The starting design is a 113-residue nanobody directed at a pyridoxamine 5'-phosphate oxidase N-terminal domain-containing protein from Chitinophaga.

Starting design: QVQLVESGGGLVQPGRSLRLSCAASGYSIIDLPMAWYRQAPGKQRELVASIDNVGRTNYADSVKGRFTISRDNGKNTVYLQMNSLKPEDTAVYYCNVHDINYWGQGTQVTVSS

Target: MTRKDLCAYLQSQSLAVVASINSVGAPQSAVVGIAVSNDMEIIFDTVDSSRKYANLMSDPRVALVIGWDNEVSVQLEGTARLLPPGEPDPLKEVYYGVFPEGRERTATWKGLVHFAITPHWVRYSDFKDQHNPVHEWDWK

Backbone model:
Amino acid sequence: MTRKDLCAYLQSQSLAVVASINSVGAPQSAVVGIAVSNDMEIIFDTVDSSRKYANLMSDPRVALVIGWDNEVSVQLEGTARLLPPGEPDPLKEVYYGVFPEGRERTATWKGLVHFAITPHWVRYSDFKDQHNPVHEWDWK
Amino acid sequence: QVQLVESGGGLVQPGRSLRLSCAASGYSIIDLPMAWYRQAPGKQRELVASIDNVGRTNYADSVKGRFTISRDNGKNTVYLQMNSLKPEDTAVYYCNVHDINYWGQGTQVTVSS
Repeated sequence: MTRKDLCAYLQSQSLAVVASINSVGAPQSAVVGIAVSNDMEIIFDTVDSSRKYANLMSDPRVALVIGWDNEVSVQLEGTARLLPPGEPDPLKEVYYGVFPEGRERTATWKGLVHFAITPHWVRYSDFKDQHNPVHEWDWK
Repeated sequence: QVQLVESGGGLVQPGRSLRLSCAASGYSIIDLPMAWYRQAPGKQRELVASIDNVGRTNYADSVKGRFTISRDNGKNTVYLQMNSLKPEDTAVYYCNVHDINYWGQGTQVTVSS
């Protein structure tokens, strides 16, 4: 399995579980809609009143689980950054390509923001593949 | 299994009111932004109203002052109060859970004399 194959698989997924750390170091998780760029940036939107917003603004470390159907899953660790609100960004366009309502939402919802996640470690697991079920990358 | 069930639609005369409900099951919406969208025949789905986890609301310009979104977290339900209905409000109305990007099946609202 190549890095290109992994990226294509992730681009076929629409949801992730995002794990983040609160102000006292405790883990919290939530389901988010995701889009994945050709450079493996992972984008989601949220509102600035959410727990995940507060967590990621305080500690940008993140872990994801993506694609959990058919005995396949991806585990990913990376760093989140806030995409500047009110500014055009190619990564926001990637997000709108997956979630078209996101463009109108960004223009009208108070406190709506986007995060981009840069991965540094990824594990792809397919337990239907009896010969080579696990692939890992140090992404950066 | 997450389910969103919209109700309260129907056929009404211009100037009348309807109240839409969106009851969620299988997932708590208490901390999630919720929205109502609508789609008229031959048109793109458009945002009508949204409410976030702290009660902050947004409205499309075409419905401001006439429509009110609210939530009852104890009933896991979101409402859309639609006053002073116009023929232009005729559409299928959809409830949306933003963070998980889940949609209900919709409820028809028809405003006609």

All structures and outcomes here are computed, not measured by experiment. Numbering runs sequentially along each chain, without an antibody scheme.

The binder gathers Pro33, Ala35, Ser50, Asn58 and His98 around target Trp109. Its CDR2 loop meets the target loops carrying Asp48, Ser49 and Lys110, CDR3 reaches target Val31, Gly33 and Asp45, and the framework rests against target Glu101 and Glu104 on a helix. Each mutant is built on and compared with the reference, the best design so far.

Binder Asp99, in CDR3, forms a salt bridge with target Lys52 and a backbone hydrogen bond with target Gly33. Is lysine in place of Asp99 an upgrade?

Result: No, a large predicted downgrade. No reliable bound arrangement emerges, plausibly because the change turns attraction to target Lys52 into repulsion.

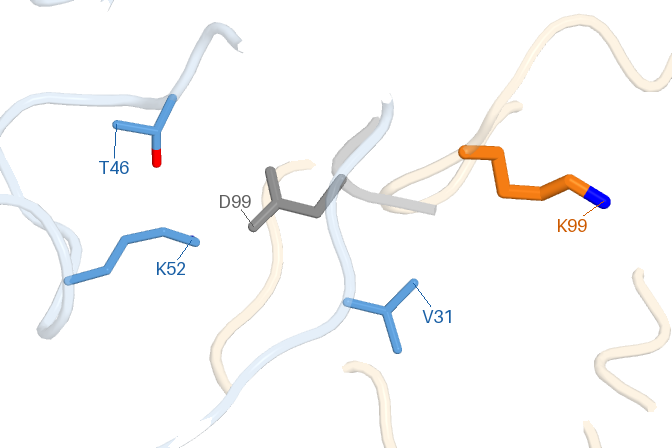
Lysine (orange) in place of Asp99 (gray), overlaid on the reference pose, with target Val31, Thr46 and Lys52 (blue). Here and below, any dashes link polar atoms that lie close in one sampled model; only those that persist from model to model count as bonds in the text.

Binder Arg56, in CDR2, forms a salt bridge with target Asp48, hydrogen-bonds to target Ser49 and leans on target Lys110. Would tryptophan in place of Arg56 be a step backward?

Result: Yes, predicted binding worsens sharply. The mutant cannot be placed with confidence, perhaps because a bulky neutral ring cannot replace the charge pair.

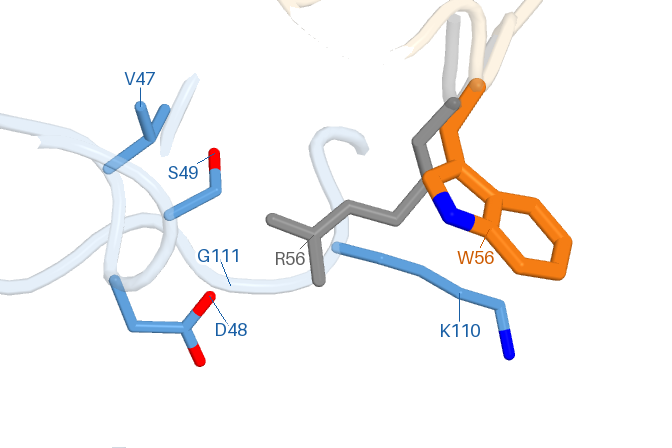
Tryptophan in place of Arg56, with target Asp48, Ser49 and Lys110.

Binder Ala35, in CDR1, touches target Trp109, while binder Arg56 pairs with target Asp48. Do leucine in place of Ala35 and tyrosine in place of Arg56 together strengthen or weaken the complex?

Result: They greatly weaken the modelled complex, leaving its geometry uncertain. Leucine may crowd the tryptophan and tyrosine lacks a positive charge, but their effects cannot be separated.

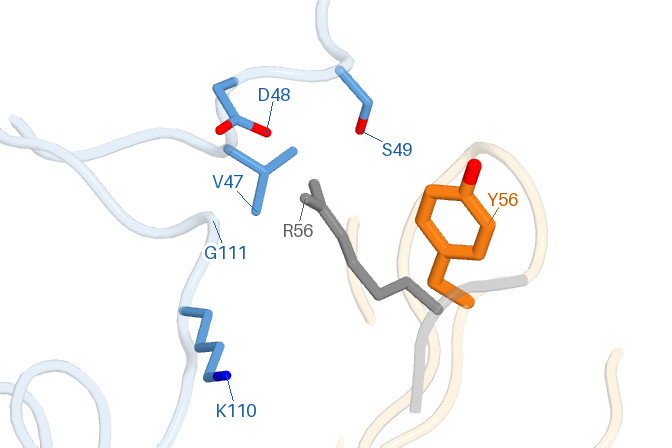
Tyrosine in place of Arg56, with target Asp48, Ser49 and Lys110.

Binder His98, in CDR3, hydrogen-bonds to target Asp45 and Arg105 and lies against target Trp109. What would you expect from arginine in place of His98, plus glutamate in place of Arg56, the partner of target Asp48?

Result: Expect much weaker binding, likely. No dependable pose is found. Either change could bring like charges together, glutamate near target Asp48 and arginine near target Arg105.

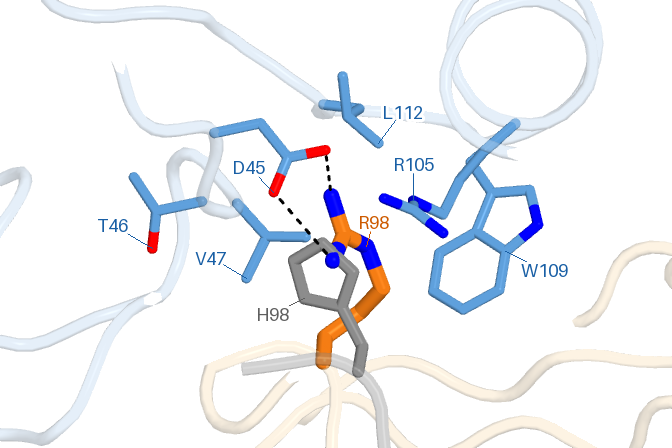
Arginine in place of His98, with target Asp45, Arg105 and Trp109.

Binder Asn58, in CDR2, touches target Thr108 and Trp109 and hydrogen-bonds to the backbone of target Lys110. Could serine in place of Asn58 cost the binder some grip?

Result: No, the predicted grip tightens, and this mutant becomes the reference. Serine keeps those contacts and adds a hydrogen bond to the backbone of target Thr108. Binder Leu47 now reaches that threonine too, and binder Asp52 meets target Val47, suggesting a closer fit.

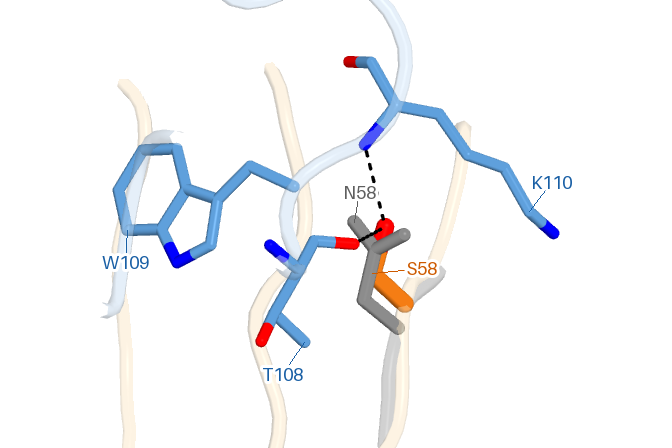
Serine in place of Asn58, with target Thr108, Trp109 and Lys110.

Binder His98 still bonds to target Asp45 and Arg105 beside target Trp109. Does glutamine in place of His98 give the target a stronger partner than the reference?

Result: No, a weaker one is predicted. Glutamine keeps the packing and the bond to target Asp45 but loses the bond to target Arg105, and binder Ser58 leaves target Thr108. New contacts, from binder Ile100 to target Leu15 and binder Asn101 to target Tyr95 and Arg105, apparently do not compensate.

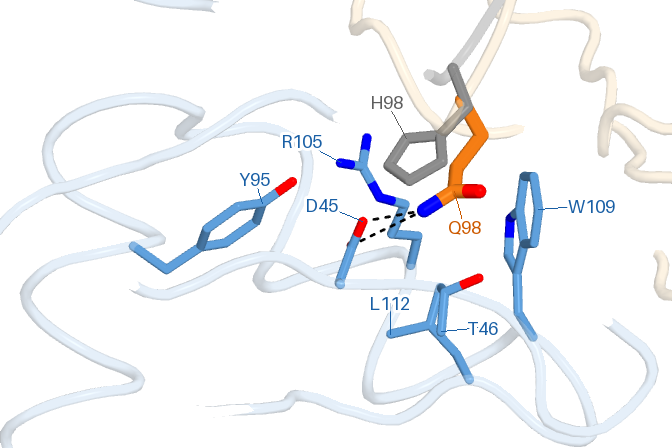
Glutamine in place of His98, with target Asp45, Arg105 and Trp109.

Binder Asp52, in CDR2, touches target Val47 and hydrogen-bonds to target Ser49. Is histidine in place of Asp52 an upgrade?

Result: No, a large computed downgrade. Histidine keeps both contacts and adds others with target Trp109, Lys110 and Gly111. However, binder Val54 leaves target Ser49, and binder Thr57 and Ser58 lose hydrogen bonds to target Lys110 and Thr108, respectively. The ring may gain its contacts by displacing the rest of CDR2.

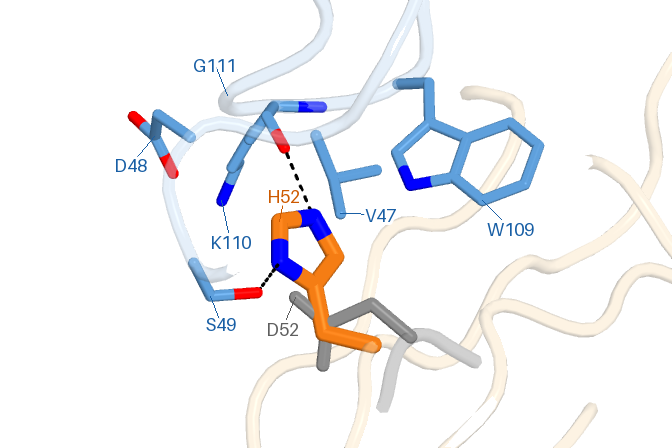
Histidine in place of Asp52, with target Val47, Ser49, Trp109 and Lys110.

Binder Ser58 bonds to the backbone of target Thr108 and Lys110, and binder Asp99 pairs with target Lys52. Would asparagine in place of Ser58, with serine in place of Asp99, be a step backward?

Result: Yes, predicted binding worsens greatly. Binder Ser99 keeps the backbone bond to target Gly33 but has no salt bridge, and binder Asn58 misses target Thr108. Undoing the earlier gain probably explains part of the drop, and the lost charge may add to it.

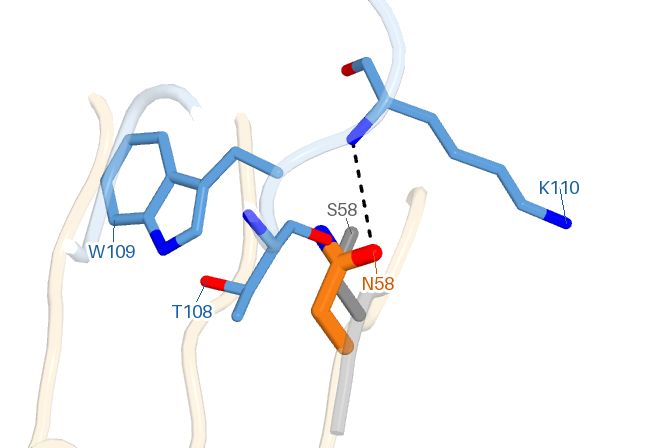
Asparagine in place of Ser58, with target Thr108, Trp109 and Lys110.

Binder Ala35 sets its small side chain against target Trp109. Does arginine in place of Ala35 strengthen or weaken the complex?

Result: It severely weakens the predicted complex, and no convincing pose remains. A long, positive side chain probably fits poorly so near target Trp109 and Arg105.

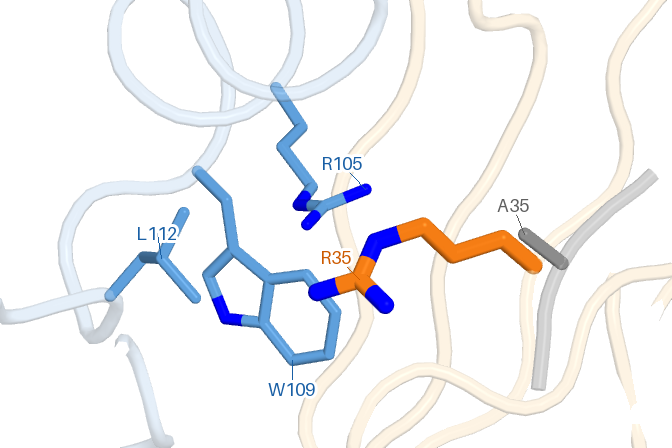
Arginine in place of Ala35, with target Arg105, Trp109 and Leu112.

The backbone of binder Thr57 bonds to target Lys110, and binder Ser58 contacts target Thr108 through Lys110. What would you expect from valine in place of Thr57 and threonine in place of Ser58?

Result: Expect weaker binding, likely. Binder Val57 makes no lasting contact, binder Thr58 holds only target Thr108, and binder Leu47 leaves target Thr108 and Trp109. The loop may sit differently, though neither change can be blamed alone.

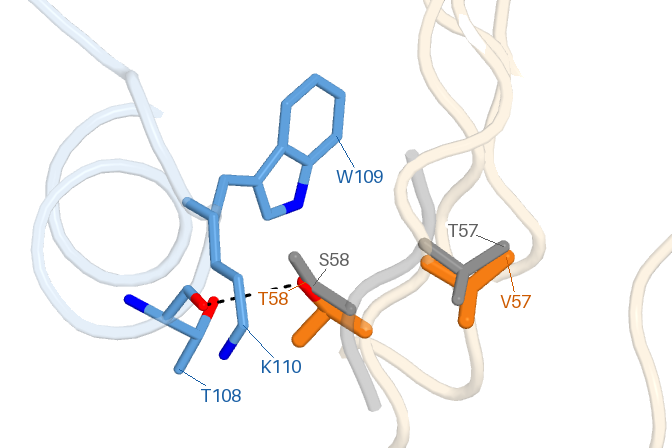
Valine in place of Thr57 and threonine in place of Ser58, with target Thr108, Trp109 and Lys110.

Binder Ser58 hydrogen-bonds to target Thr108 and Lys110, and binder His98 to target Asp45 and Arg105. Could aspartate in place of Ser58, with proline in place of His98, cost some grip?

Result: Yes, the modelled grip loosens. Proline stays against target Arg105 and Trp109 but loses the hydrogen bonds, and the aspartate only grazes the target. Binder Leu47 loses packing, and binder Asp99 approaches the like charge of target Asp45, both of which may contribute.

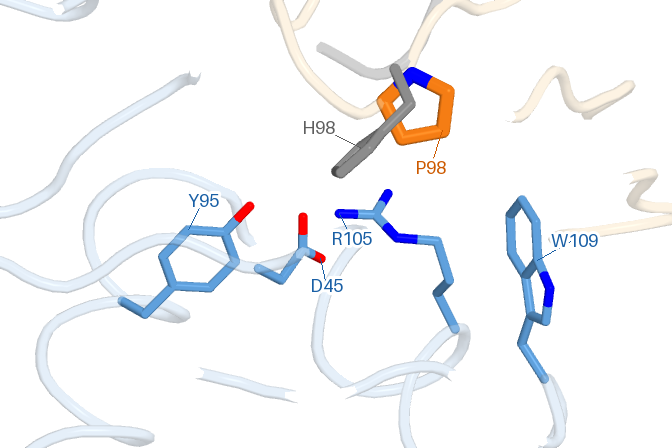
Proline in place of His98, with target Asp45, Arg105 and Trp109.

Binder Asp52 meets both the nonpolar Val47 and the polar Ser49 of the target. Does leucine in place of Asp52 give the target a stronger partner?

Result: No, a far weaker one is predicted, with no trustworthy placement. Leucine's side chain cannot hydrogen-bond to the serine, and its shape may also unsettle CDR2.

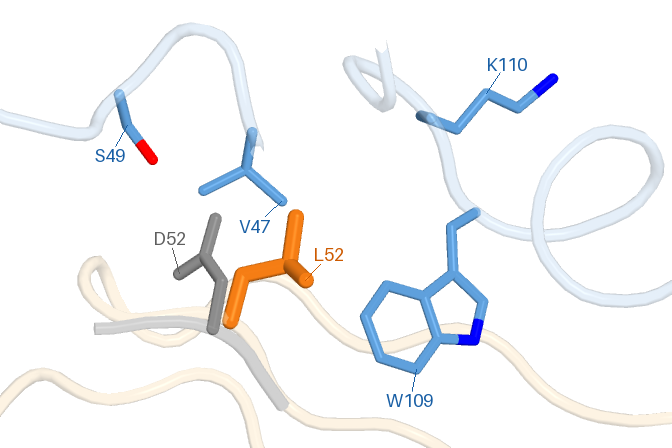
Leucine in place of Asp52, with target Val47, Ser49 and Trp109.

Binder Asn101, in CDR3, rests on target Phe99, while binder Asp52 contacts target Val47 and Ser49. Is asparagine in place of Asp52, with serine in place of Asn101, an upgrade?

Result: No, a steep predicted downgrade. Without a reliable pose, contacts cannot show whether the lost charge or the shorter CDR3 side chain is responsible.

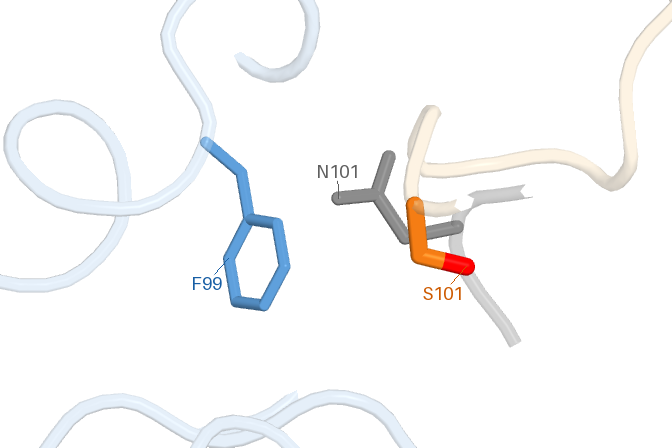
Serine in place of Asn101, overlaid on the reference pose, with target Phe99.

Binder Ser58 touches target Trp109 and bonds to the target backbone on either side of it. Would aspartate in place of Ser58, alone, be a step backward?

Result: No, a predicted step forward, and this mutant becomes the reference. Aspartate lies against target Thr108, Trp109 and Lys110 and keeps the bond to the lysine's backbone. Binder Tyr37 and Leu47 gain contacts with target Arg105, and binder His98 with target Leu112, although binder Arg56 and Thr57 release target Lys110. A negative charge may suit the nearby lysine. The earlier loss with aspartate and proline together therefore points to the proline.

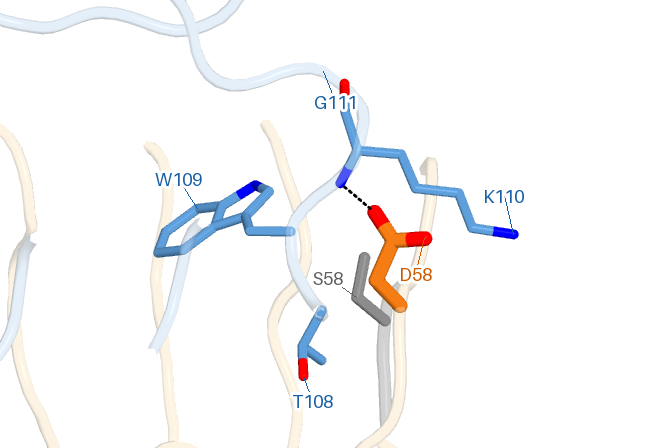
Aspartate in place of Ser58, with target Thr108, Trp109 and Lys110.

In this reference, binder Arg56 retains its salt bridge to target Asp48. Does leucine in place of Arg56 strengthen or weaken the complex?

Result: It greatly weakens the computed complex, whose arrangement becomes unclear. A shorter, nonpolar side chain presumably offers the aspartate little.

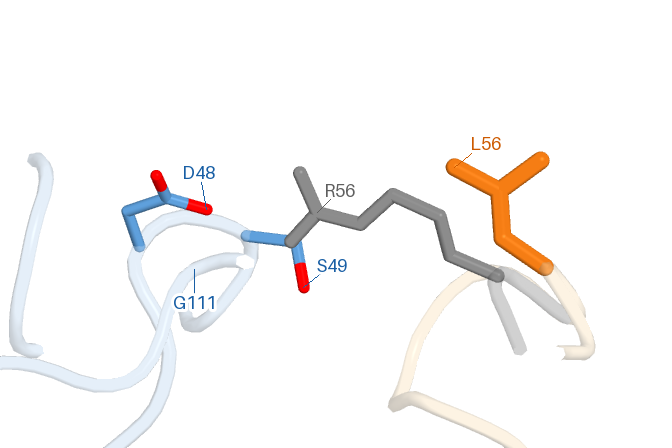
Leucine in place of Arg56, with target Asp48, Ser49 and Gly111.

Binder Arg56 reaches target Asp48 with a long, flexible side chain. What would you expect from methionine in place of Arg56?

Result: Expect far weaker binding, likely, again without a credible pose. Methionine is flexible but neutral, which suggests that arginine's charged tip is what matters.

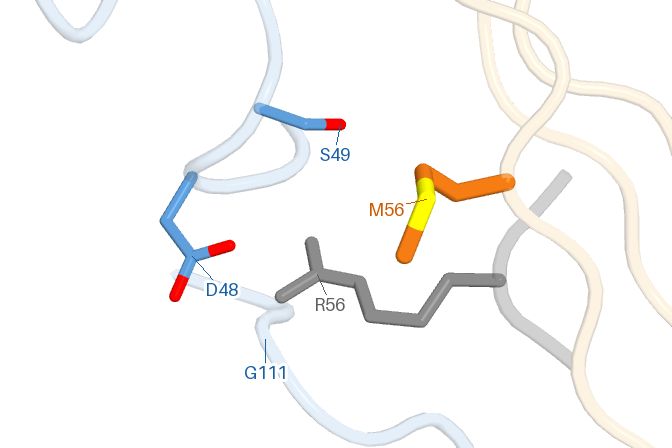
Methionine in place of Arg56, with target Asp48, Ser49 and Gly111.

Binder Ile30, in CDR1, has no consistent target contact, and binder Val54, in CDR2, touches target Ser49. Could lysine in place of Ile30 and isoleucine in place of Val54 cost some grip?

Result: No, the predicted grip tightens, and both changes enter the reference. Binder Lys30 makes no lasting contact either, and binder Ile54 touches the same serine. The contacts do not explain the gain, and neither change can be credited alone.

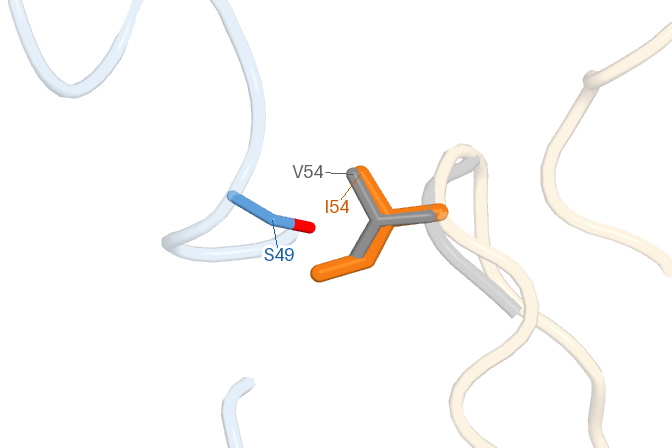
Isoleucine in place of Val54, with target Ser49.

Binder Ser50, in CDR2, sits against target Trp109. Does glutamate in place of Ser50 give the target a stronger partner than the reference?

Result: No, a much weaker one is predicted. Glutamate gains a salt bridge with target Arg105 and a hydrogen bond to target Thr108. Yet binder Ala35, Arg45 and Leu47 lose their packing against target Trp109, Glu101 and Thr108, respectively. Fitting a larger, charged group here probably costs more than its bonds repay.

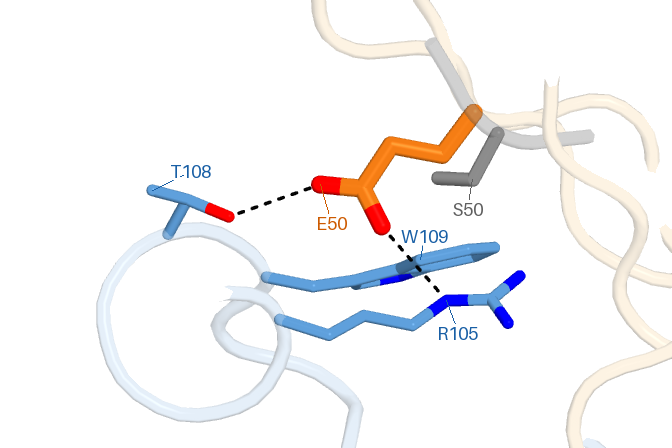
Glutamate in place of Ser50, with target Arg105, Thr108 and Trp109.

The best design overall carries lysine in place of Ile30, isoleucine in place of Val54 and aspartate in place of Asn58. It is predicted to bind far better than the starting design, with a confidently modelled interface.

Final design: QVQLVESGGGLVQPGRSLRLSCAASGYSIKDLPMAWYRQAPGKQRELVASIDNIGRTDYADSVKGRFTISRDNGKNTVYLQMNSLKPEDTAVYYCNVHDINYWGQGTQVTVSS

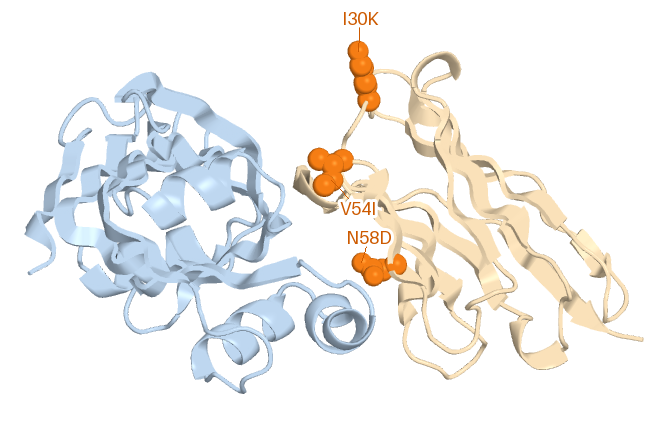
The final complex, with the target pale blue, the binder pale orange and side chains that differ from the start as orange spheres.

The predictions favor a binder that fits closely around target Trp109 using Pro33, Ala35, Leu47, Ser50, Asp58 and His98. Binder positions 35 and 50 do best kept small. Position 58 prefers aspartate to serine and serine to asparagine, while histidine at 98 combines ring packing with a hydrogen bond to target Asp45.

At the neighboring target loop, they favor binder Arg56 paired with target Asp48, and binder Asp52, Asn53 and Ile54 around target Ser49, though the isoleucine is supported only together with binder Lys30. Binder Tyr37, Arg45 and Trp103 hold target Glu101, and binder Ile100 and Asn101 cover target Val31 and Phe99. Aspartate also appears preferable at binder position 99, although its salt bridge is not among the final contacts.

The predictions argue against removing the positive charge at binder position 56, reversing the charge at 99, replacing Asp52 or His98, and putting long, charged side chains at 35 or 50. Even a new salt bridge or hydrogen bond can be a poor trade when the surrounding residues lose their fit.